Target, the carrier protein SoxZ of thiosulfate oxidation, from Pseudomonadota (possibly one domain of it): MSKRTRRIVMPATAQAGETIKIRTAIQHPMITGHTDAGPNVAPRKIIHTFAVAYLDAEVLRIDVAPGIAANPFFAFNLRARSSGDVVFTWIDDTGEVIVETRQLTVT
Starting binder, a minibinder of 85 residues: MRVRIIMTAADGEERTVVREIPDEDEEINRVLREGLRLAAEYFVEIPELDLSFEAVPLPGLSATITVTLLTADGPLVVRYELTPN

Folding the sequences together gives this model.
């Protein structure tokens, strides 16, 4: 189980058709593993996938290669349609999968 | 740095744009946001998209970032190929 600090900022409620802003961050070192650091370089460990599902459909997926800074931050808009879960998934090179769920109530 | 932006609509229609930028974090993040805006303008009515990363590129390395968005017309894929000059 991951103990990484993650932060999700989004409204808990919205009116139908309203566009809401969601901001996410996760503490992760994003270690590139690049050999120029010499013989004691740590193995590569990056978040390579971030995904967001809303109402059981994946609405956003970001796949990345190395070179992304520590503590990645993703902000995006979501159009509220009906009440349901927003599910956030981060996956890193070690196979660690971090899932966070937030309920959105649409009126 | 050269960034090739390949934008593919749900029906398979594809467009490619190339940008030459300084190899700097703020410029890379600007191009990532620009790519999503361009894809939306080409293939869908303009949604408000605000997507940002912090990037620390390593000199001499190529990288790929692929963003997949579900839009009203289906999945929209924006792939960035970052190549050092």
């Amino acid at each position: 189980m991951s103990k990484r600090t993650r932060r999700i900022v989004m409204p808990a409620t919205a009116q139908a058709g309203e566009t809401i802003k969601i901001r996410t961050a996760i503490q992760h070192p994003m270690i590139t593993g690049h050999t120029d650091a010499g013989p004691n370089v740590a193995p590569r460990k990056i978040i390579h996938t971030f995904a967001v599902a809303y109402l059981d459909a994946e609405v956003l997926r970001i796949d990345v290669a190395p070179g992304i800074a520590a503590n990645p931050f993703f902000a995006f808009n979501l159009r509220a349609r009906s009440s349901g879960d927003v599910v956030f998934t981060w996956i890193d090179d070690t196979g660690e999968v971090i899932v966070e769920t937030r309920q959105l109530t649409v009126t | 740095m050269r960034v090739r932006i390949i934008m593919t609509a749900a029906d398979g229609e594809e467009r490619t744009v190339v940008r030459e930028i300084p190899d700097e974090d703020e410029e890379i993040n600007r191009v990532l946001r620009e790519g999503l805006r361009l894809a939306a303008e080409y293939f869908v009515e303009i949604p408000e998209l605000d997507l940002s990363f912090e990037a620390v590129p390593l000199p001499g390395l190529s990288a790929t970032i692929t963003v997949t968005l579900l839009t009203a017309d289906g999945p929209l894929v924006v792939r960035y190929e970052l190549t050092p000059n």

The site on SoxZ is built mainly from two strands, Ala57 to Ala65 and Phe73 to Arg79, with the loop Pro66 to Pro72 between them. It is largely greasy (Val59, Leu60, Ile62, Val64, Phe73, Phe74), with positive charge nearby at the target's Lys21, Arg79 and Arg81. The binder brings two strands of its own: strand 3 pairs with the target around Phe76, and strand 4 pairs along Val59 to Ala65. The binder's loop residues 55 to 62 lie near the target's loop.

Nothing here was measured: the structures, and every gain, loss or tie described below, are computed estimates. Each candidate was compared with the incumbent, the best design at that point.

## Candidate 1: aspartate 50 to lysine

This substitution, in the binder's strand 3, made the design less likely to bind, by the model, so the start remained the incumbent. Asp50 had formed a salt bridge with the target's Lys21 and a backbone pairing with Phe76. Lys50 had neither, and sat close to the target's Arg79. Placing positive charge beside positive charge probably hurt. Leu58 also shifted, from Thr32 to the target's Gly67, Ile68 and Ala69.

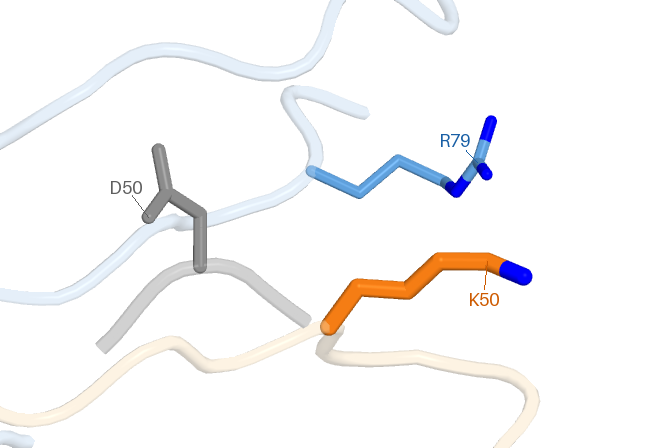
Aspartate 50 to lysine, near the target's Arg79, with the old side chain in gray, the new one in orange and target residues in blue. Throughout, dashed lines are the polar contacts of just the one model drawn; only those that persist from model to model count as bonds in the text.

## Candidate 2: leucine 51 to lysine

Also in strand 3, this substitution left the design about as likely to bind, by the model, and the incumbent stayed. Leu51 had packed against the target's Ile62; Lys51 made only slight contact with Asn77. Losing a greasy contact would normally be expected to cost something, and the contacts do not show why it did not here.

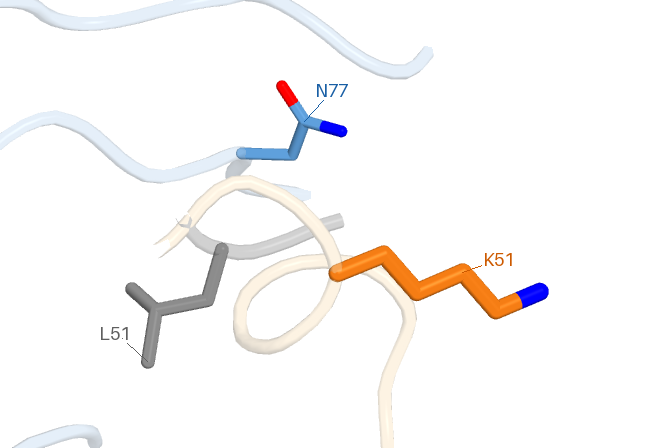
Leucine 51 to lysine, with the target's Asn77.

## Candidate 3: leucine 51 to proline, with alanine 55 to glutamate

One substitution lay in strand 3 and the other in the loop after it. Together they produced no real change in predicted binding, and the incumbent was kept. Pro51 lost the packing on the target's Ile62 and only grazed Ala75. Glu55 touched Ile68, Ala69, Phe73 and Phe74 lightly, where Ala55 had touched just the first two. The salt bridge from Asp50 to Lys21 disappeared. Because the two changes came together, their separate effects are unknown.

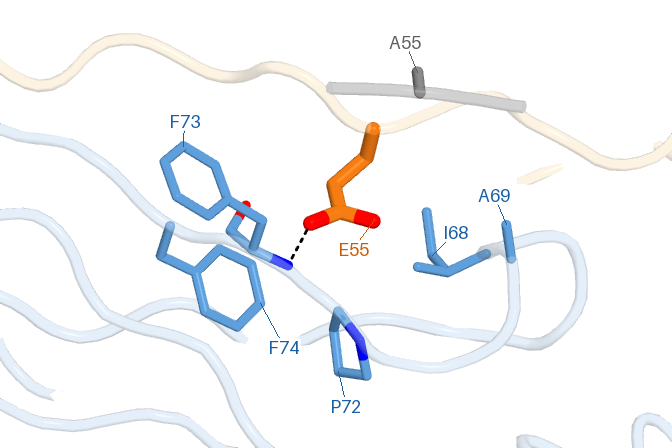
Alanine 55 to glutamate, among the target's Ile68, Ala69, Pro72, Phe73 and Phe74.

## Candidate 4: phenylalanine 53 to tyrosine

The model rated this strand 3 candidate level with the incumbent, which stayed in place. Phe53 had packed on the target's Ile62 and Phe74; Tyr53 kept Phe74 but not Ile62. Both side chains are aromatic, which may be why so little changed.

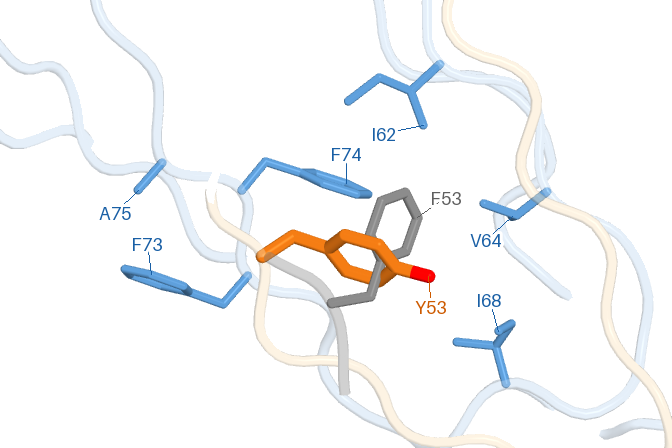
Phenylalanine 53 to tyrosine, with the target's Ile62, Phe74 and their neighbors.

## Candidate 5: leucine 49 to alanine

With this substitution at the start of strand 3, the design was more likely to bind, by the model, and it became the new incumbent. The contacts barely account for it: Leu49 had only brushed the target's Asn77, Ala49 brushed Phe76 and Asn77, and Leu58 gave up its packing on Thr32. Perhaps a small side chain simply fits better here.

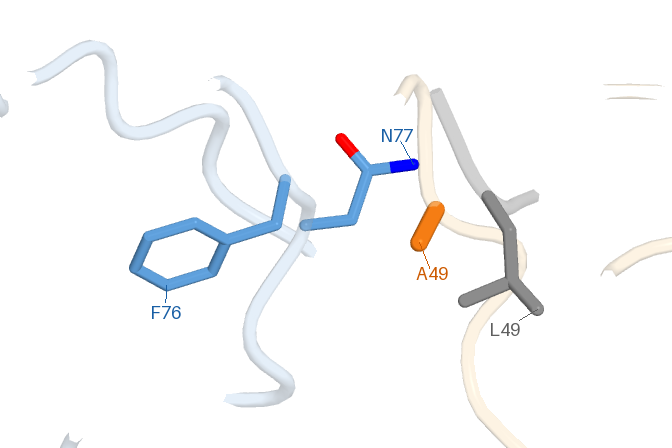
Leucine 49 to alanine, beside the target's Phe76 and Asn77.

## Candidate 6: leucine 70 to phenylalanine

Here, in strand 4, the predicted binding was essentially unchanged, so the incumbent with Ala49 stood. Leu70 had packed on the target's Val59 and paired with it through the backbone. Phe70 kept that pairing and spread its packing over Glu58, Val59, Leu60 and Arg61. More contact did not translate into a better prediction.

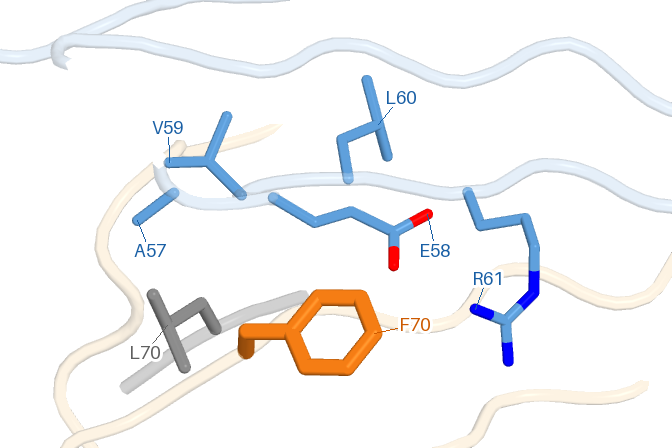
Leucine 70 to phenylalanine, along the target's Ala57 to Arg61.

## Candidate 7: glutamate 54 to arginine

This substitution near the end of strand 3 came out even with the incumbent, by the model, and was not carried forward. Glu54 had no steady contact with the target, whereas Arg54 packed on Phe73. Elsewhere, Ile65 lost its packing on the target's Val64, which may have offset the gain.

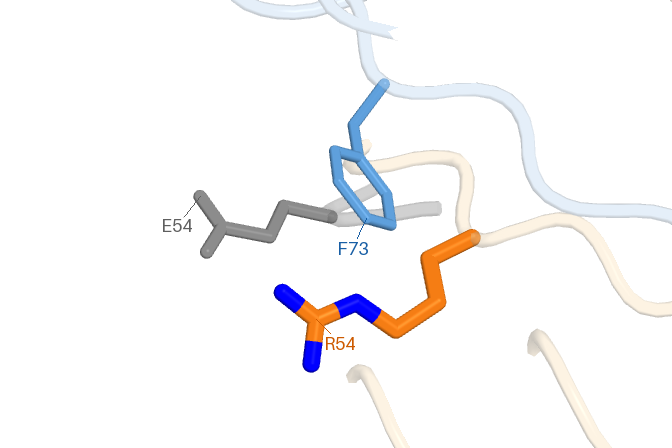
Glutamate 54 to arginine, against the target's Phe73.

## Candidate 8: alanine 55 to threonine

The loop substitution made the design more likely to bind, by the model, and it was carried forward as the incumbent. Ala55 had no steady contact with the target; the side chain of Thr55 formed a hydrogen bond to the backbone of Phe73. A small polar group able to make that bond is a plausible reason. Ala49 also came to pack on the target's Val59, while Val56 lost its packing on Ala69.

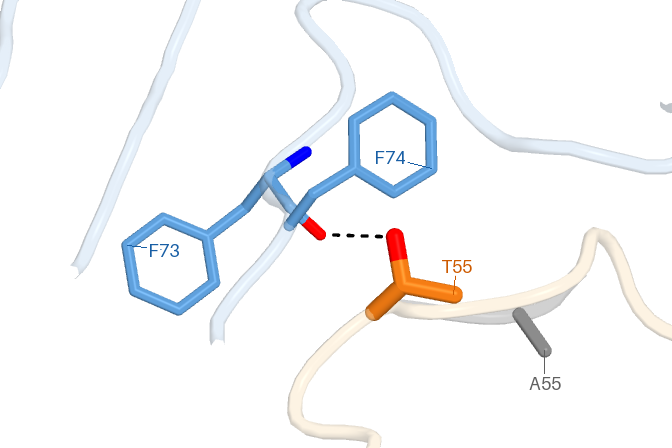
Alanine 55 to threonine, with the target's Phe73 and Phe74.

## Candidate 9: serine 52 to glutamate, with serine 62 to proline

One change was in strand 3, the other in the loop before strand 4. The pair was more likely to bind than the incumbent, by the model, and replaced it. Ser52 had bonded to the backbone of the target's Ala75 through both its backbone and its side chain. Glu52 kept the backbone pairing, packed on Ala75, and added a salt bridge with Lys21 and a hydrogen bond to Asn77. Pro62, like Ser62, hardly met the target. Opposite charges at Glu52 and Lys21 may have helped, but the two substitutions were never tested apart.

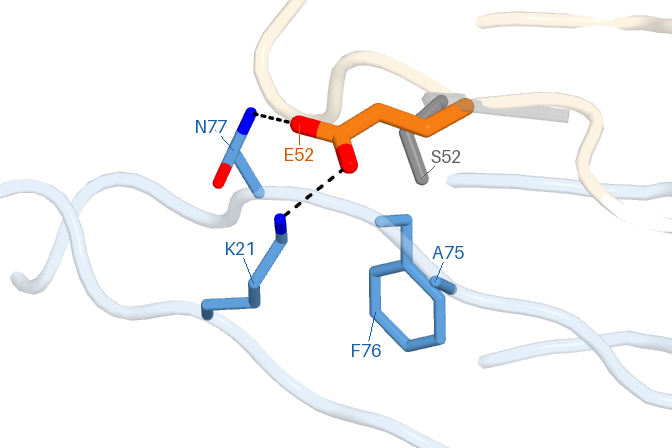
Serine 52 to glutamate, with the target's Lys21, Ala75, Phe76 and Asn77.

## Candidate 10: threonine 66 to aspartate, with leucine 70 to phenylalanine

Both substitutions were in strand 4, and the combination was less likely to bind, by the model; the incumbent remained. Asp66 kept the backbone pairing with the target's Asp63, and Phe70 kept Leu70's contacts with Glu58 and Val59. Leu69 lost its packing on Leu60. Negative charge near the target's Asp63 may have been unwelcome. Phenylalanine 70 alone had been neutral, though in an earlier incumbent, so blame cannot be assigned firmly.

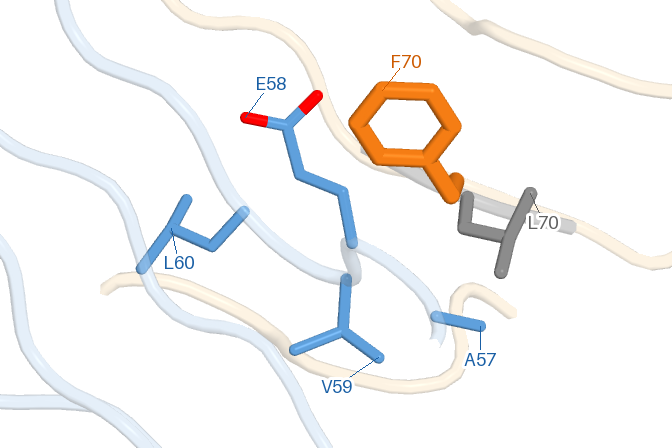
Leucine 70 to phenylalanine, with the target's Ala57, Glu58, Val59 and Leu60.

## Candidate 11: proline 57 to phenylalanine

In the loop between the strands, this candidate was no more and no less likely to bind, by the model, and the incumbent held. Pro57 had packed on the target's Ile68 and Ala70 and paired through its backbone with Ala69; Phe57 kept only Ile68. Its neighbors Val56 and Leu58 picked up contacts with Ala69 and Gly67, which may have balanced the loss.

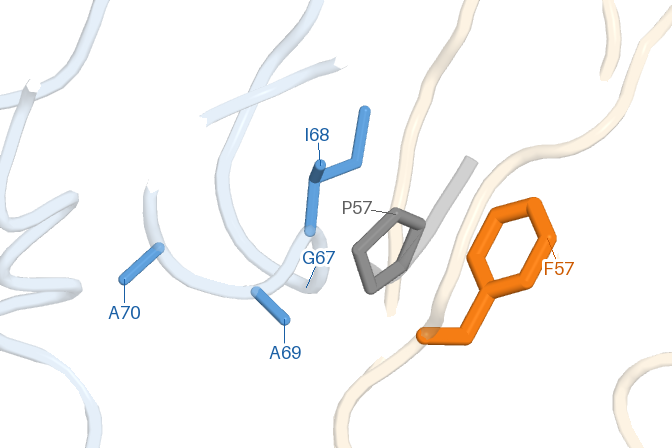
Proline 57 to phenylalanine, beside the target's Gly67, Ile68, Ala69 and Ala70.

## Candidate 12: proline 59 to lysine

Another loop substitution, and again the model saw little difference; the incumbent was retained. Lys59 packed on the target's Pro66 and Ala69 just as Pro59 had, and gained a backbone hydrogen bond with Gly67. The preserved packing fits the flat result.

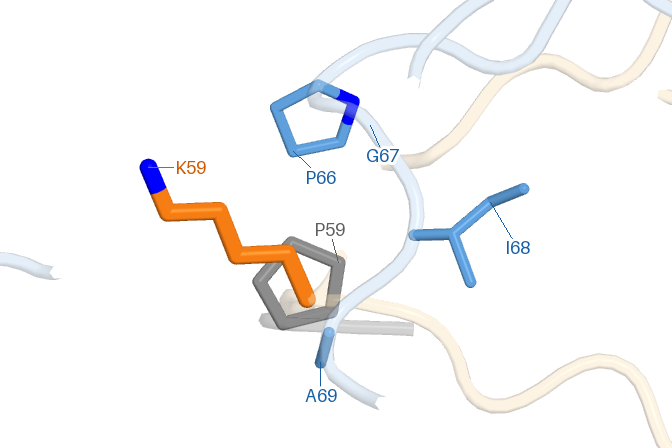
Proline 59 to lysine, over the target's Pro66 to Ala69.

## Candidate 13: isoleucine 65 to valine

For this strand 4 position the prediction was a near tie, and the incumbent stayed. Both Ile65 and Val65 packed on the target's Val64. The two side chains are greasy and similar in size, so a small effect is unsurprising.

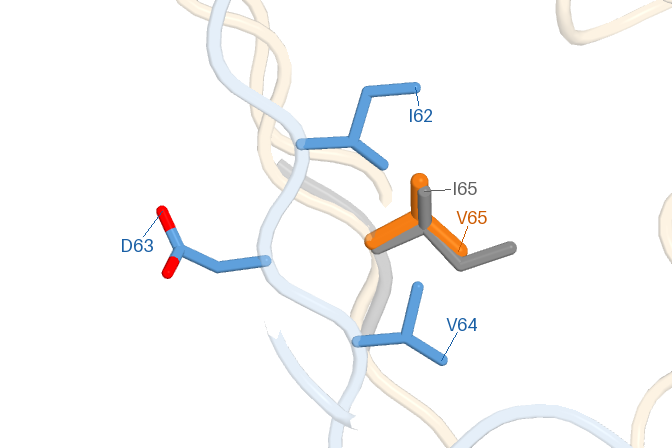
Isoleucine 65 to valine, with the target's Ile62, Asp63 and Val64.

## Candidate 14: leucine 51 to lysine

Tried again, now in the improved incumbent, this strand 3 substitution was less likely to bind, by the model, and was dropped. Leu51 had by then packed on the target's Leu60, Ile62 and Phe74, more than in the start; Lys51 had no steady contact. Replacing a greasy side chain with a charged one probably cost more because there was more to lose. Glu52's backbone pairing with Ala75 and Leu70's packing on Glu58 went too.

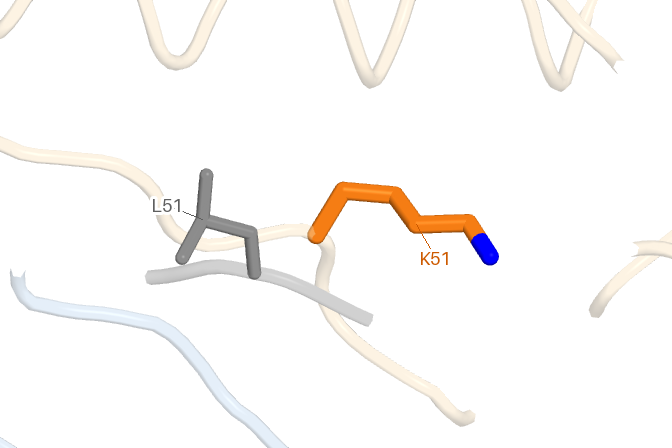
Leucine 51 to lysine, with no target residue close enough to be drawn.

## Candidate 15: alanine 49 to leucine

Returning leucine to this strand 3 position made the design far less likely to bind, by the model, and the incumbent kept Ala49. Ala49 had packed on the target's Val59; Leu49 had no steady contact. Glu48 lost its packing on Val59 and its backbone pairing with Arg79, and Glu52 lost its pairing with Ala75. New contacts from Phe53, Leu58 and Ile65 did not compensate. The larger side chain may not fit here.

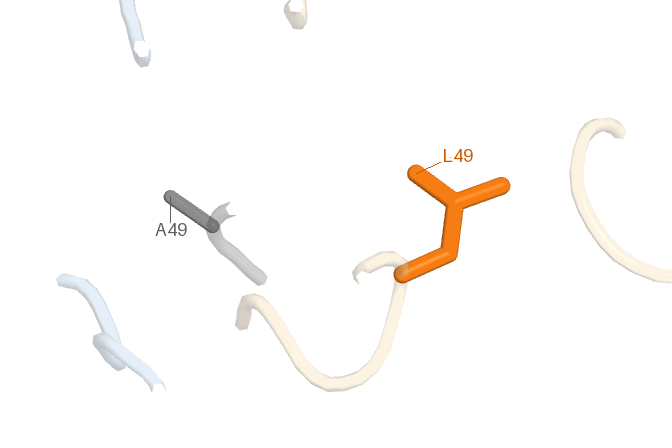
Alanine 49 to leucine, with no target residue close enough to be drawn.

## Candidate 16: glutamate 54 to leucine

This substitution, near the end of strand 3, was more likely to bind, by the model, and became the incumbent. Glu54 had packed on the target's Phe73; Leu54 packed on Ile62 and Phe74. A greasy side chain plausibly suits those greasy partners. Asp50 gained hydrogen bonds to Asn77, while Glu52 lost its salt bridge with Lys21.

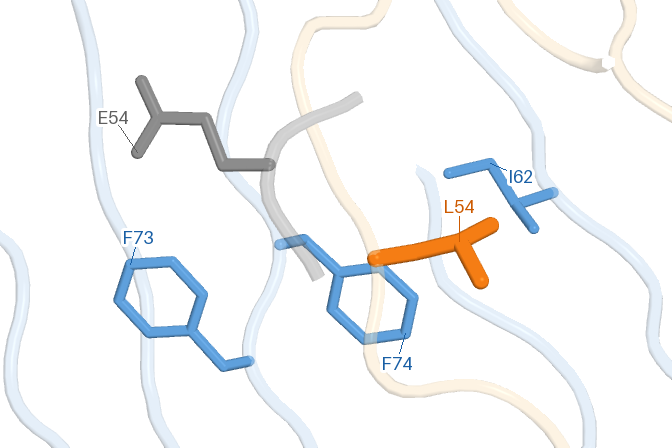
Glutamate 54 to leucine, with the target's Ile62, Phe73 and Phe74.

## Candidate 17: leucine 69 to isoleucine

In strand 4, this swap was roughly as likely to bind, by the model, so the incumbent was unchanged. Leu69 had packed on the target's Leu60; Ile69 only skimmed Val59 and Leu60. Val67 gained packing on Ile62 as Leu70 lost Glu58, a possible trade-off.

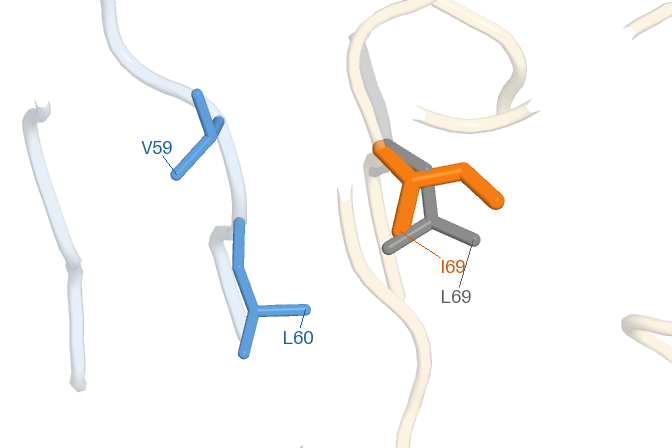
Leucine 69 to isoleucine, with the target's Val59 and Leu60.

## The best design

The incumbent after candidate 16 was the overall best, and far more likely to bind than the start, by the model. It carries Ala49, Glu52, Leu54, Thr55 and Pro62.

Best design: MRVRIIMTAADGEERTVVREIPDEDEEINRVLREGLRLAAEYFVEIPEADLEFLTVPLPGLPATITVTLLTADGPLVVRYELTPN

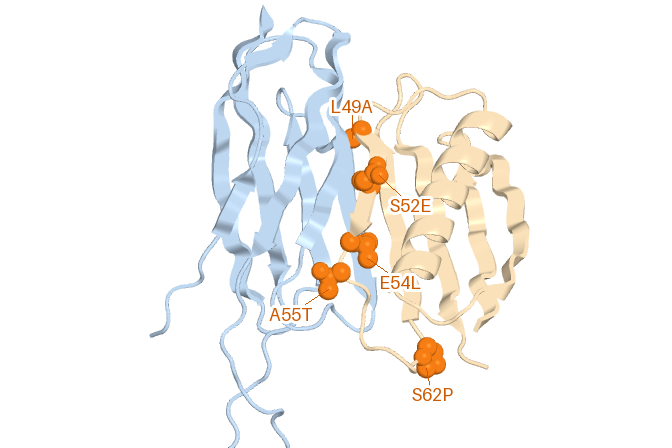
The whole final complex, with the target in pale blue, the binder in pale orange and the side chains that differ from the start as orange spheres.

## What this target wants from a binder

The predictions favor a binder whose two strands pair with the target's: strand 3 along Phe73 to Arg79, and strand 4 along Val59 to Ala65. On strand 3, position 49 should be small: alanine was favored over leucine in both directions. Position 50 should stay acidic, since lysine there faces the target's positive charge. Position 51 is best kept greasy: lysine was neutral in the start but harmful once leucine was packed more fully. Position 53 accepts either aromatic tried, and position 54 favors leucine, with arginine neutral in an earlier incumbent.

At position 55, threonine is favored for its bond to the backbone of Phe73. Glutamate 52 came with proline 62, so the benefit belongs to the pair, and glutamate's salt bridge with Lys21 was absent from the best design, so it does not seem essential.

Strand 4 wants greasy side chains at 65, 69 and 70, where similar replacements changed little. Aspartate at 66 is a doubtful choice, though it was tested only alongside phenylalanine 70. Loop positions 57 and 59 tolerated the changes tried. Above all, the predictions advise against bulk at 49, positive charge at 50, and giving up well-packed greasy contacts with Ile62 and Phe74.